# Fitting an antibody to the acidic face of acyl carrier protein

How does an antibody grip a surface crowded with carboxylates? Such groups are well hydrated and costly to bury, and on this target, a bacterial acyl carrier protein, they lie among exposed leucines and stretches of open backbone.

The target sequence: MDRNEIFEKVKKVFVEEFELDGNQIKKESHIFEELGLDSLDSVDLIVALEKEFNFKIDRAKDGPVITQIRTIEDILNYIESKKQSL

The starting antibody Fv: VH: QVQLVQSGGGLVQPGGSLRVSCAASGFKIINLHMDWVRQAPGKGFEWVGRSRNLAFNFTTEYAASVRGRFTISRHTSEDLLYLELNTVKTEDTAVYFCARSRNRRVGGELKSRVIDIWGQGTMVTVSS VL: DIQMTQSPSSVSASVGDRVIITCRASQGINSALAWYQQKPGRAPRLLIYDASNLLSGVPSRFSGRGSGTEFTLTINSLQPEDFATYYCQQGKELPLTFGGGTKVEIK

Backbone model:
């Protein structure tokens, strides 16, 4: 799955889970300040990504990386790292 | 720092009009549902209405008690939300709060609607 | 509209007491219930969402429980800063509706 396919699936998650307009979502978009998510949404986002990409996030191992995610690009980088290790 | 800062309000006679304003700081409102909630002196809260986000074309919803008299609008590029109170009655006397609200979904299913940030409140007094 | 009934309307308590506040919905709301704290002259603060999820930064002495129509907020070992009015709110549908509030006062 290439990066553009990952981006379209991530966009789909944001549209469906957080009621966003797809045209508002760019790779450089800031998740909290621009897209309007908050800490409540962080848990929901994780669950939605696990479902969309059919993998389980290991919070004990990946917790520090996940807490540093700020942009859509950061999410793409994380998913790429998990898909390549599979 | 994420906050909602309100302005406007004051004294208005029955049948009159007044506008309350709300400014978002630290976030953009274009992608958010924004609500107004009021609290009459010494009472609980009454939801007044909602302006939905861009994905819902900024459509509005109102409580039955204010429908046809109040209008919610946005200046979205400036992150401003307005409540216009028209044809006011003495029972409209309250502190008016702007609110950032969430439609929480889990696995695409709507789970709840929650208010995560409140403005400081604006007093509106309807009196002769 | 979903009616929210909250009890008691007030409670007098001492520091260290356990306080239980009850909220009842007129119809099933699953877990779509939030709890707010309001101090005089101030805006409300979200404590608990989805009936039982504690917001980050809220002390662990606060807990929420329930689903369907019956919900409770518990304050274990009341602290001086907990004297306030507490409100439940259903988020299953619009209009959002609130309980009448519970004022927690120092004894």
């Amino acid at each position: 799955m290439d990066r553009n396919e990952i981006f379209e699936k991530v966009k789909k998650v944001f549209v469906e889970e957080f009621e966003l307009d797809g045209n508002q979502i760019k790779k450089e978009s800031h998740i909290f300040e621009e897209l309007g998510l908050d800490s409540l949404d962080s848990v929901d986002l994780i669950v939605a990504l696990e479902k969309e990409f059919n993998f389980k996030i290991d919070r004990a191992k990946d917790g520090p990386v996940i807490t540093q995610i700020r942009t859509i690009e950061d999410i793409l980088n994380y998913i790429e790292s998990k898909k390549q290790s599979l | 720092q994420v906050q909602l800062v309100q302005s406007g309000g004051g004294l208005v006679q029955p049948g009159g009009s007044l506008r309350v304003s709300c400014a978002a700081s630290g976030f953009k409102i274009i992608n958010l549902h924004m609500d107004w909630v009021r609290q009459a002196p010494g009472k609980g809260f009454e939801w007044v209405g909602r302006s939905r986000n861009l994905a819902f074309n900024f459509t509005t919803e109102y409580a039955a008690s204010v429908r046809g008299r109040f209008t919610i609008s946005r200046h979205t590029s400036e992150d401003l939300l307005y409540l216009e109170l028209n044809t006011v009655k003495t029972e409209d006397t309250a502190v008016y709060f702007c609110a950032r609200s969430r439609n929480r979904r889990v696995g695409g299913e709507l789970k709840s609607r929650v208010i995560d940030i409140w403005g400081q409140g604006t007093m509106v007094t309807v009196s002769s | 509209d979903i009616q929210m009934t909250q009890s008691p309307s007030s409670v007098s308590a001492s520091v260290g007491d356990r306080v239980i506040i009850t909220c009842r919905a007129s119809q099933g709301i699953n877990s779509a219930l939030a709890w707010y704290q309001q101090k005089p002259g101030r805006a409300p603060r979200l404590l608990i969402y989805d009936a039982s999820n504690l917001l980050s930064g809220v002390p662990s002495r606060f807990s929420g429980r329930g689903s369907g129509t019956e919900f409770t907020l518990t304050i274990n070992s009341l602290q001086p800063e907990d004297f306030a009015t507490y409100y439940c709110q259903q988020g299953k549908e619009l209009p959002l509706t609130f309980g009448g509030g519970t004022k927690v006062e120092i004894k």

Binder residues are marked VH or VL and numbered sequentially along each chain. All structures and outcomes here come from computation, not from experiment.

## The middle of CDR-H3

VH Lys replaces an arginine that lies against target Glu17 and forms a salt bridge with target Glu19. True or false: this swap, VH Arg105Lys, boosts affinity?

True, predicted affinity goes up, and this design becomes the parent sequence, the baseline for further swaps. Lysine keeps the same contacts, so they do not explain the gain.

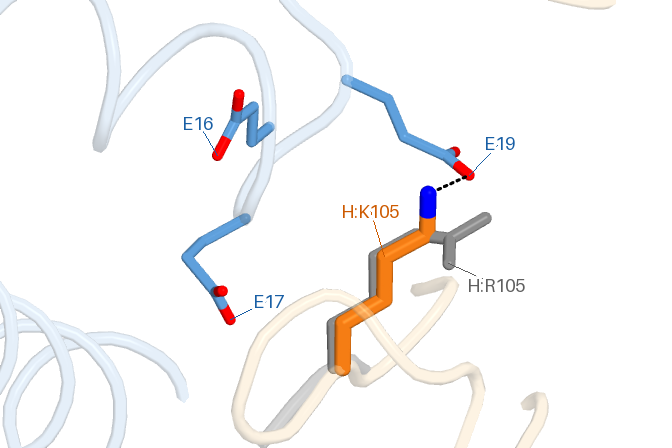
VH Arg105Lys beside target Glu16, Glu17 and Glu19, with the old side chain gray, the new one orange and target residues blue. These views use one predicted model apiece and draw its polar contacts as dashes; only those that persist from model to model count as bonds in the text.

VH Val106 only grazes target Glu17. Is VH Val106Ile a gain, a loss or a wash?

A predicted wash, so valine stays. Isoleucine brushes the same glutamate, and its extra carbon apparently finds little to do.

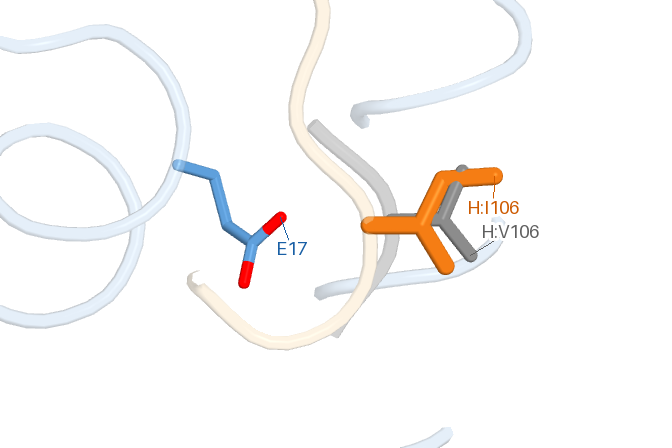
VH Val106Ile beside target Glu17.

## Around the target's Glu19 and Gly36 loops

VH Asn31 touches target Leu20 and Leu35 and hydrogen-bonds to the Glu34 backbone, while VH Asn103 hydrogen-bonds to target Glu19. Does VH Asn31Val/Asn103Leu hurt binding?

Yes, predicted binding suffers badly, and the design is dropped. The complex cannot be modelled reliably, leaving the new contacts unknown. Neither new side chain can hydrogen-bond, a plausible cause, but their effects cannot be separated.

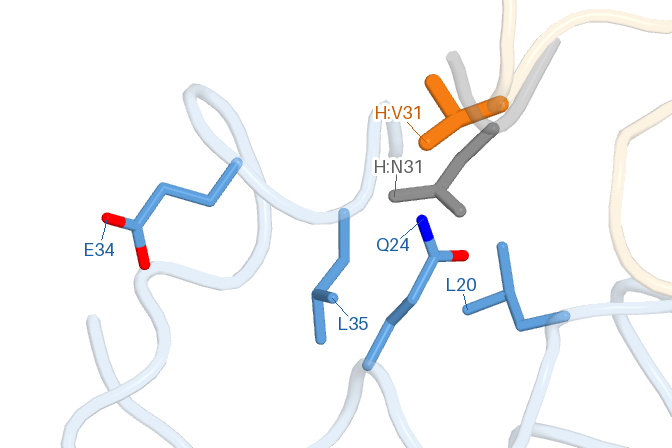
VH Asn31Val with target Leu20, Gln24, Glu34 and Leu35.

VH Ala55 rests against target Leu20 and Asp21, and VH Asn103 still bonds to target Glu19. Compared with the parent sequence, does VH Ala55Ser/Asn103Asp improve binding?

No, predicted binding declines, and neither swap is kept. Serine touches only Leu20, and aspartate sets a negative charge beside Glu19. Trading a hydrogen bond for repulsion probably hurts, though serine may contribute.

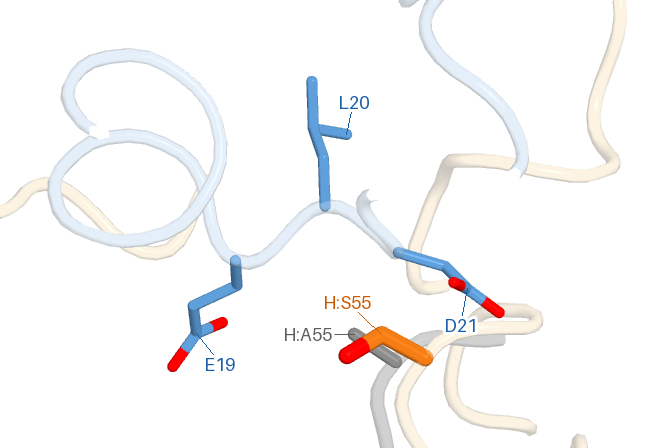
VH Ala55Ser beside target Glu19, Leu20 and Asp21.

VH Leu32 covers target Gly36. True or false: VH Leu32Ala raises affinity?

False; modelled affinity goes down, so leucine stays. Alanine makes no lasting contact, and VH Lys105 also loses touch with target Glu17. A methyl group seems too short to reach the backbone that glycine leaves exposed.

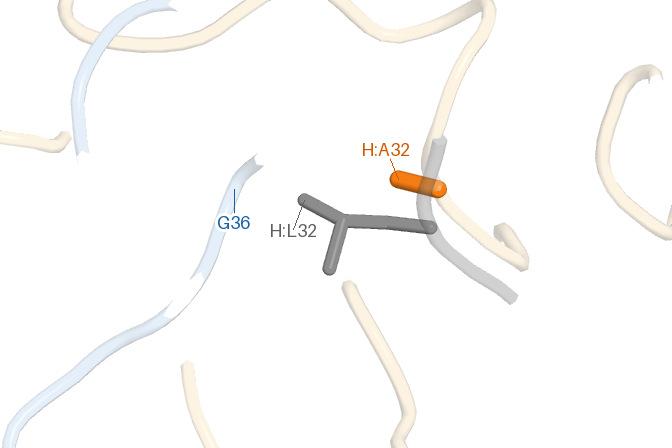
VH Leu32Ala near target Gly36.

## CDR-H3 and the helix bearing target Asp41

VH Arg104 forms a salt bridge with target Asp44. A quick check on VH Arg104Lys: gain, loss or wash?

A predicted loss, and arginine remains. Lysine pairs with target Asp41 and Asp44 and meets Leu40, hydrogen-bonding to its backbone, while VH Asp116 also gains contact with that leucine. These richer contacts leave the decline unexplained.

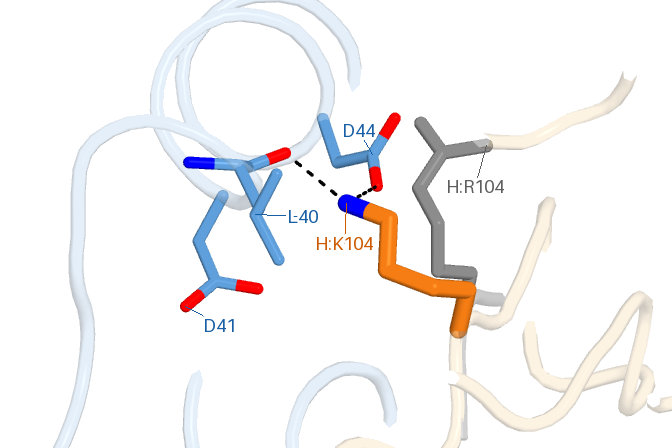
VH Arg104Lys beside target Leu40, Asp41 and Asp44.

VH Arg102 hydrogen-bonds to the target's Gly36 backbone, lies along Leu37 and forms salt bridges with Asp38 and Asp41. The VH Gly107 backbone bonds to target Glu17. Does VH Arg102Lys/Gly107Tyr hurt binding?

No, it is predicted to help, and both swaps enter the parent sequence. Lysine holds Gly36 and Asp41 but releases Leu37 and Asp38. Tyrosine preserves the backbone bond and reaches target Val47 and Lys51. Either a better-seated charge or the added ring could be responsible.

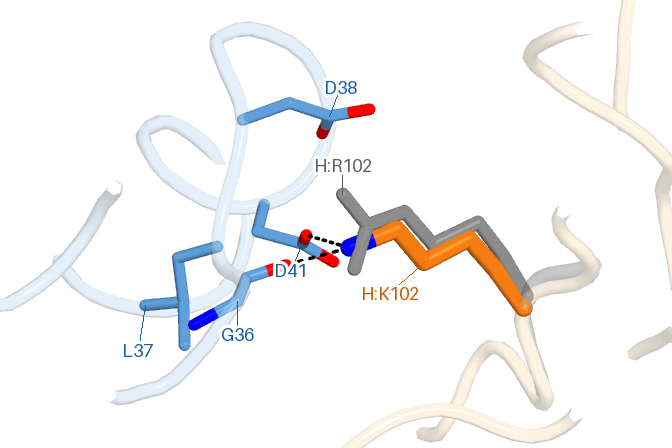
VH Arg102Lys beside target Gly36, Leu37, Asp38 and Asp41.

## Across the three VH loops

VH Asn31 bonds to the target's Glu34 backbone and touches Leu20 and Leu35, while VH Ala55 meets target Leu20 and Asp21. Does VH Asn31Phe/Ala55Asn bind better than the parent sequence?

No, computed binding is on a par, and the parent stands. Phenylalanine loses the hydrogen bond but spreads over target Leu20, Gln24, Glu34 and Leu35, and the new asparagine adds target Glu19. VH Phe27 takes over the backbone bond to target Glu33 as VH Lys28 shifts to Glu34, and VH Leu32 leaves target Gly36. Gains and losses may cancel.

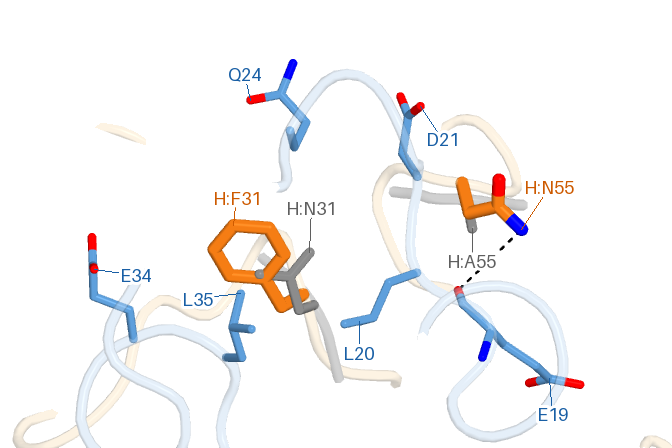
VH Asn31Phe/Ala55Asn with target Glu19, Leu20, Asp21, Gln24, Glu34 and Leu35.

VH Lys102 holds target Gly36 and Asp41, and VH Val106 skims target Glu17. True or false: VH Lys102Arg/Val106Phe boosts affinity?

False; predicted affinity falls sharply, and the design is discarded. Arginine regains target Leu37 and Asp38, phenylalanine only brushes target Glu17 and Val47, and VH Arg104 adds a bond to the target's Leu40 backbone. The contacts do not account for the fall, which could come from either swap.

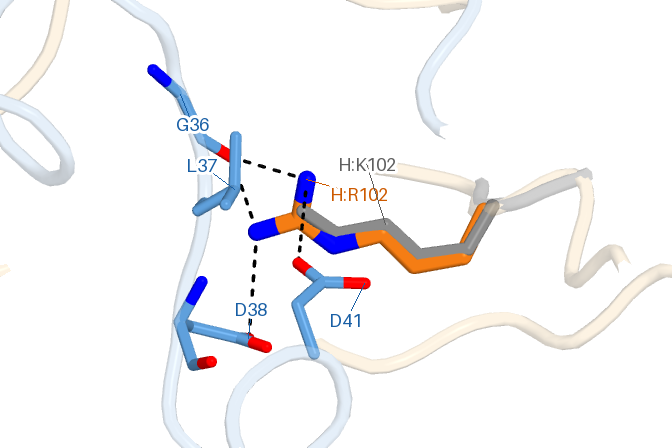
VH Lys102Arg beside target Gly36, Leu37, Asp38 and Asp41.

VH Leu32 sits over target Gly36. Is VH Leu32Phe a gain, a loss or a wash?

A modelled loss, so leucine is retained. The ring still meets Gly36, but the backbone bond between VH Lys28 and target Glu33 disappears. Since alanine also falls short, this position seems to need an intermediate size.

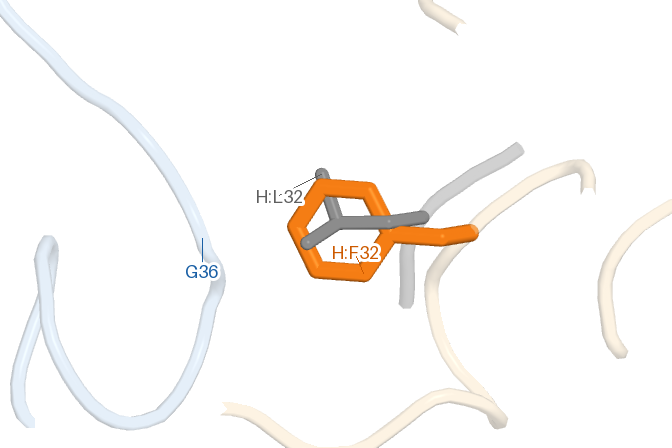
VH Leu32Phe beside target Gly36.

VH Phe27 lightly touches target Glu33, and VH Ala55 nestles against target Leu20 and Asp21. Does VH Phe27Leu/Ala55Val hurt binding?

Yes, the predicted damage is large, and neither swap survives. Both positions keep their contacts, and VH Arg100 gains a bond to the target's Gly36 backbone, so the cause is unclear. The phenylalanine may support the shape of CDR-H1, or branched valine may fit awkwardly.

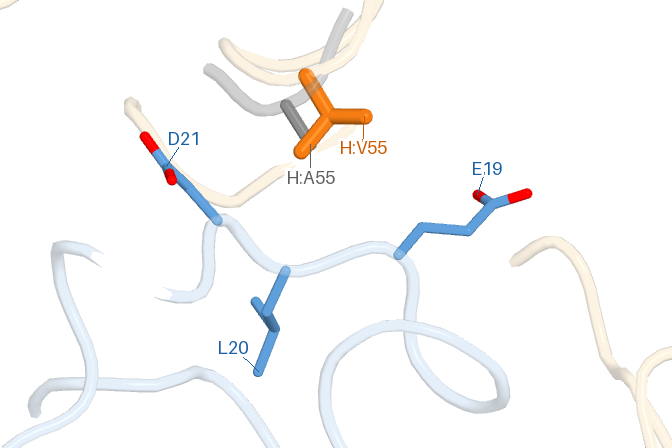
VH Ala55Val beside target Glu19, Leu20 and Asp21.

## CDR-H3 and its neighbors in VH and VL

VH Lys105 touches target Glu17 and pairs with Glu19, while the framework residue VL Tyr49 leans on target Leu40. Against the parent sequence, does VH Lys105Tyr/VL Tyr49His improve binding?

No, predicted binding declines, and the parent is unchanged. The new tyrosine touches both glutamates but replaces the salt bridge with a neutral hydrogen-bond donor, and histidine still meets Leu40. The lost charge is a likely cost, though the VL swap may share the blame.

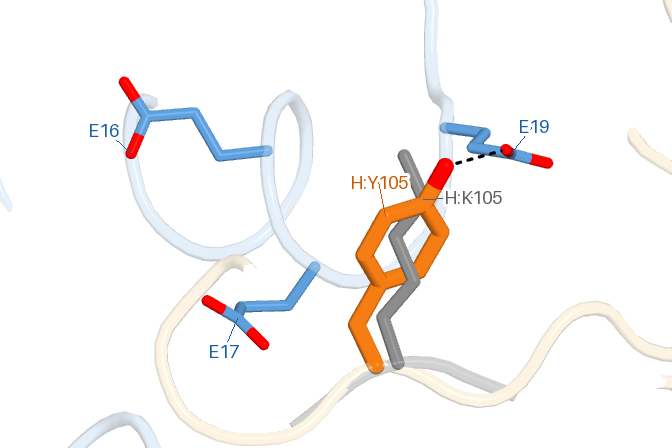
VH Lys105Tyr beside target Glu16, Glu17 and Glu19.

VH Phe56 lies against target Glu19, and the VH Gly108 backbone hydrogen-bonds to target Glu17. True or false: VH Phe56Met/Gly108Val increases affinity?

False; computed affinity drops steeply, and both swaps are rejected. Methionine finds no stable contact, while valine loses the backbone bond and merely grazes target Glu16 and Glu17. Glycine may permit a turn that valine resists, but losing the aromatic ring could matter too.

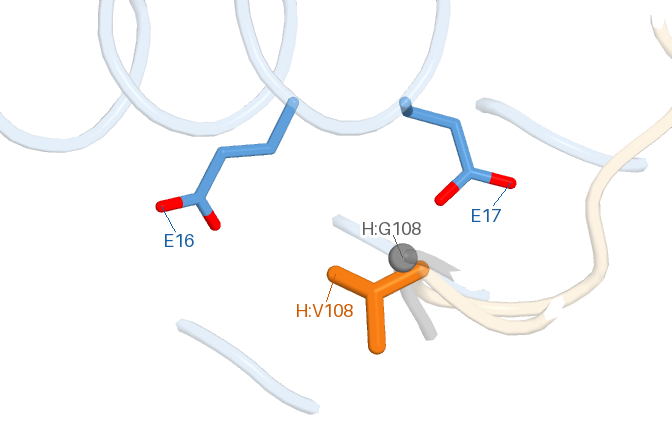
VH Gly108Val beside target Glu16 and Glu17.

VH Val106 hardly reaches target Glu17, and VH Asp116 sits near the like-charged target Asp38. A quick check on VH Val106Ile/Asp116Ser: gain, loss or wash?

A predicted gain, and this design becomes the parent sequence. Serine hydrogen-bonds to Asp38, whereas isoleucine only skims target Glu17 and Asp44. VH Phe27 and Lys28 settle against target Glu33 and Glu34, and VH Arg100 bonds to the target's Gly36 backbone. Isoleucine alone makes little difference in an earlier parent, so relief of charge repulsion is the likelier cause.

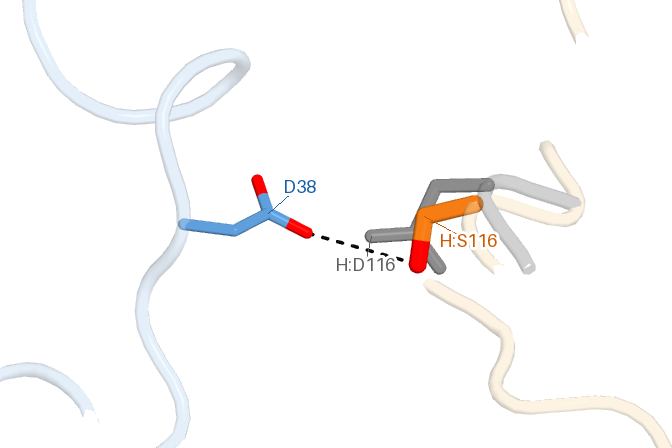
VH Asp116Ser beside target Asp38.

VH Tyr107 bonds through its backbone to target Glu17 and rests against target Val47 and Lys51. Does VH Tyr107Gly hurt binding?

No, predicted binding is essentially unchanged, and the parent keeps its tyrosine. Glycine retains the backbone bond without the ring contacts, which therefore seem dispensable. This points to VH Lys102 as the source of the earlier paired gain.

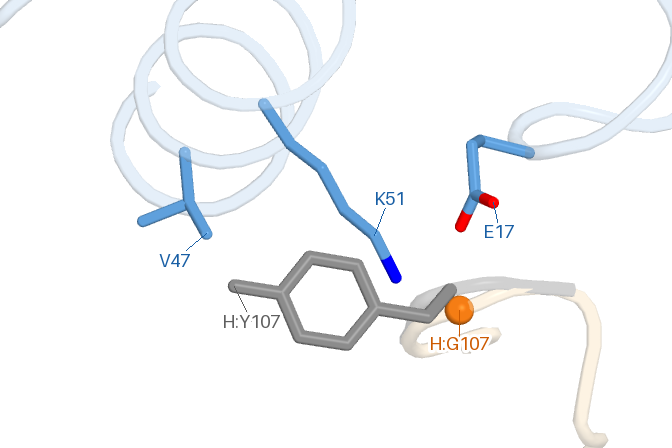
VH Tyr107Gly with target Glu17, Val47 and Lys51.

## The whole interface

The best design overall carries VH Arg102Lys/Arg105Lys/Val106Ile/Gly107Tyr/Asp116Ser with VL unchanged, and it is predicted to bind far better than the starting antibody.

Its sequence: VH: QVQLVQSGGGLVQPGGSLRVSCAASGFKIINLHMDWVRQAPGKGFEWVGRSRNLAFNFTTEYAASVRGRFTISRHTSEDLLYLELNTVKTEDTAVYFCARSKNRKIYGELKSRVISIWGQGTMVTVSS VL: DIQMTQSPSSVSASVGDRVIITCRASQGINSALAWYQQKPGRAPRLLIYDASNLLSGVPSRFSGRGSGTEFTLTINSLQPEDFATYYCQQGKELPLTFGGGTKVEIK

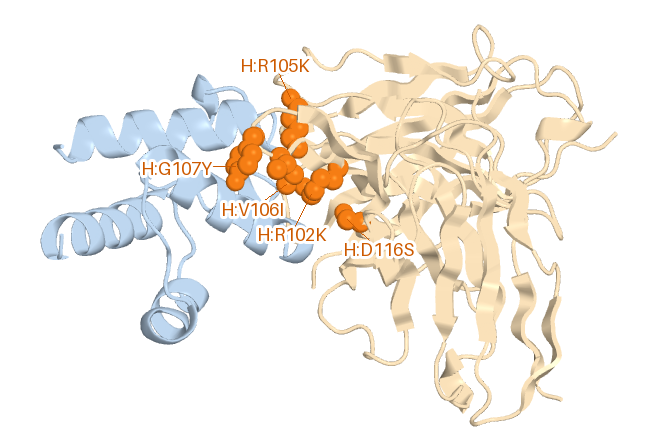
The final complex, with the target pale blue, the binder pale orange and side chains that differ from the start as orange spheres.

What does this target want from a binder?

The predictions favor a positively charged CDR-H3, with VH Arg100, Lys102, Arg104 and Lys105 facing target Asp38, Asp41, Asp44 and Glu19, respectively. The preferred cation depends on position: lysine at VH 105 and probably 102, but arginine at 104. Neutral hydrogen-bond donors, VH Asn103 and Ser116, appear to suit the nearby carboxylates.

Around these charges, the favored designs keep a medium-sized VH Leu32 over target Gly36, a small VH Ala55 by target Leu20, an aromatic VH Phe56 against target Glu19, VH Gly108 at target Glu17 and VL Tyr49 on target Leu40. Of these, only Leu32 is tested alone. Extra bulk at VH 106 or 107 brings no clear benefit.

The predictions argue against placing acids beside the target's acids, resizing VH Leu32 or stripping the amides from VH Asn31 and Asn103 together. They also caution that added contacts do not by themselves make a better design.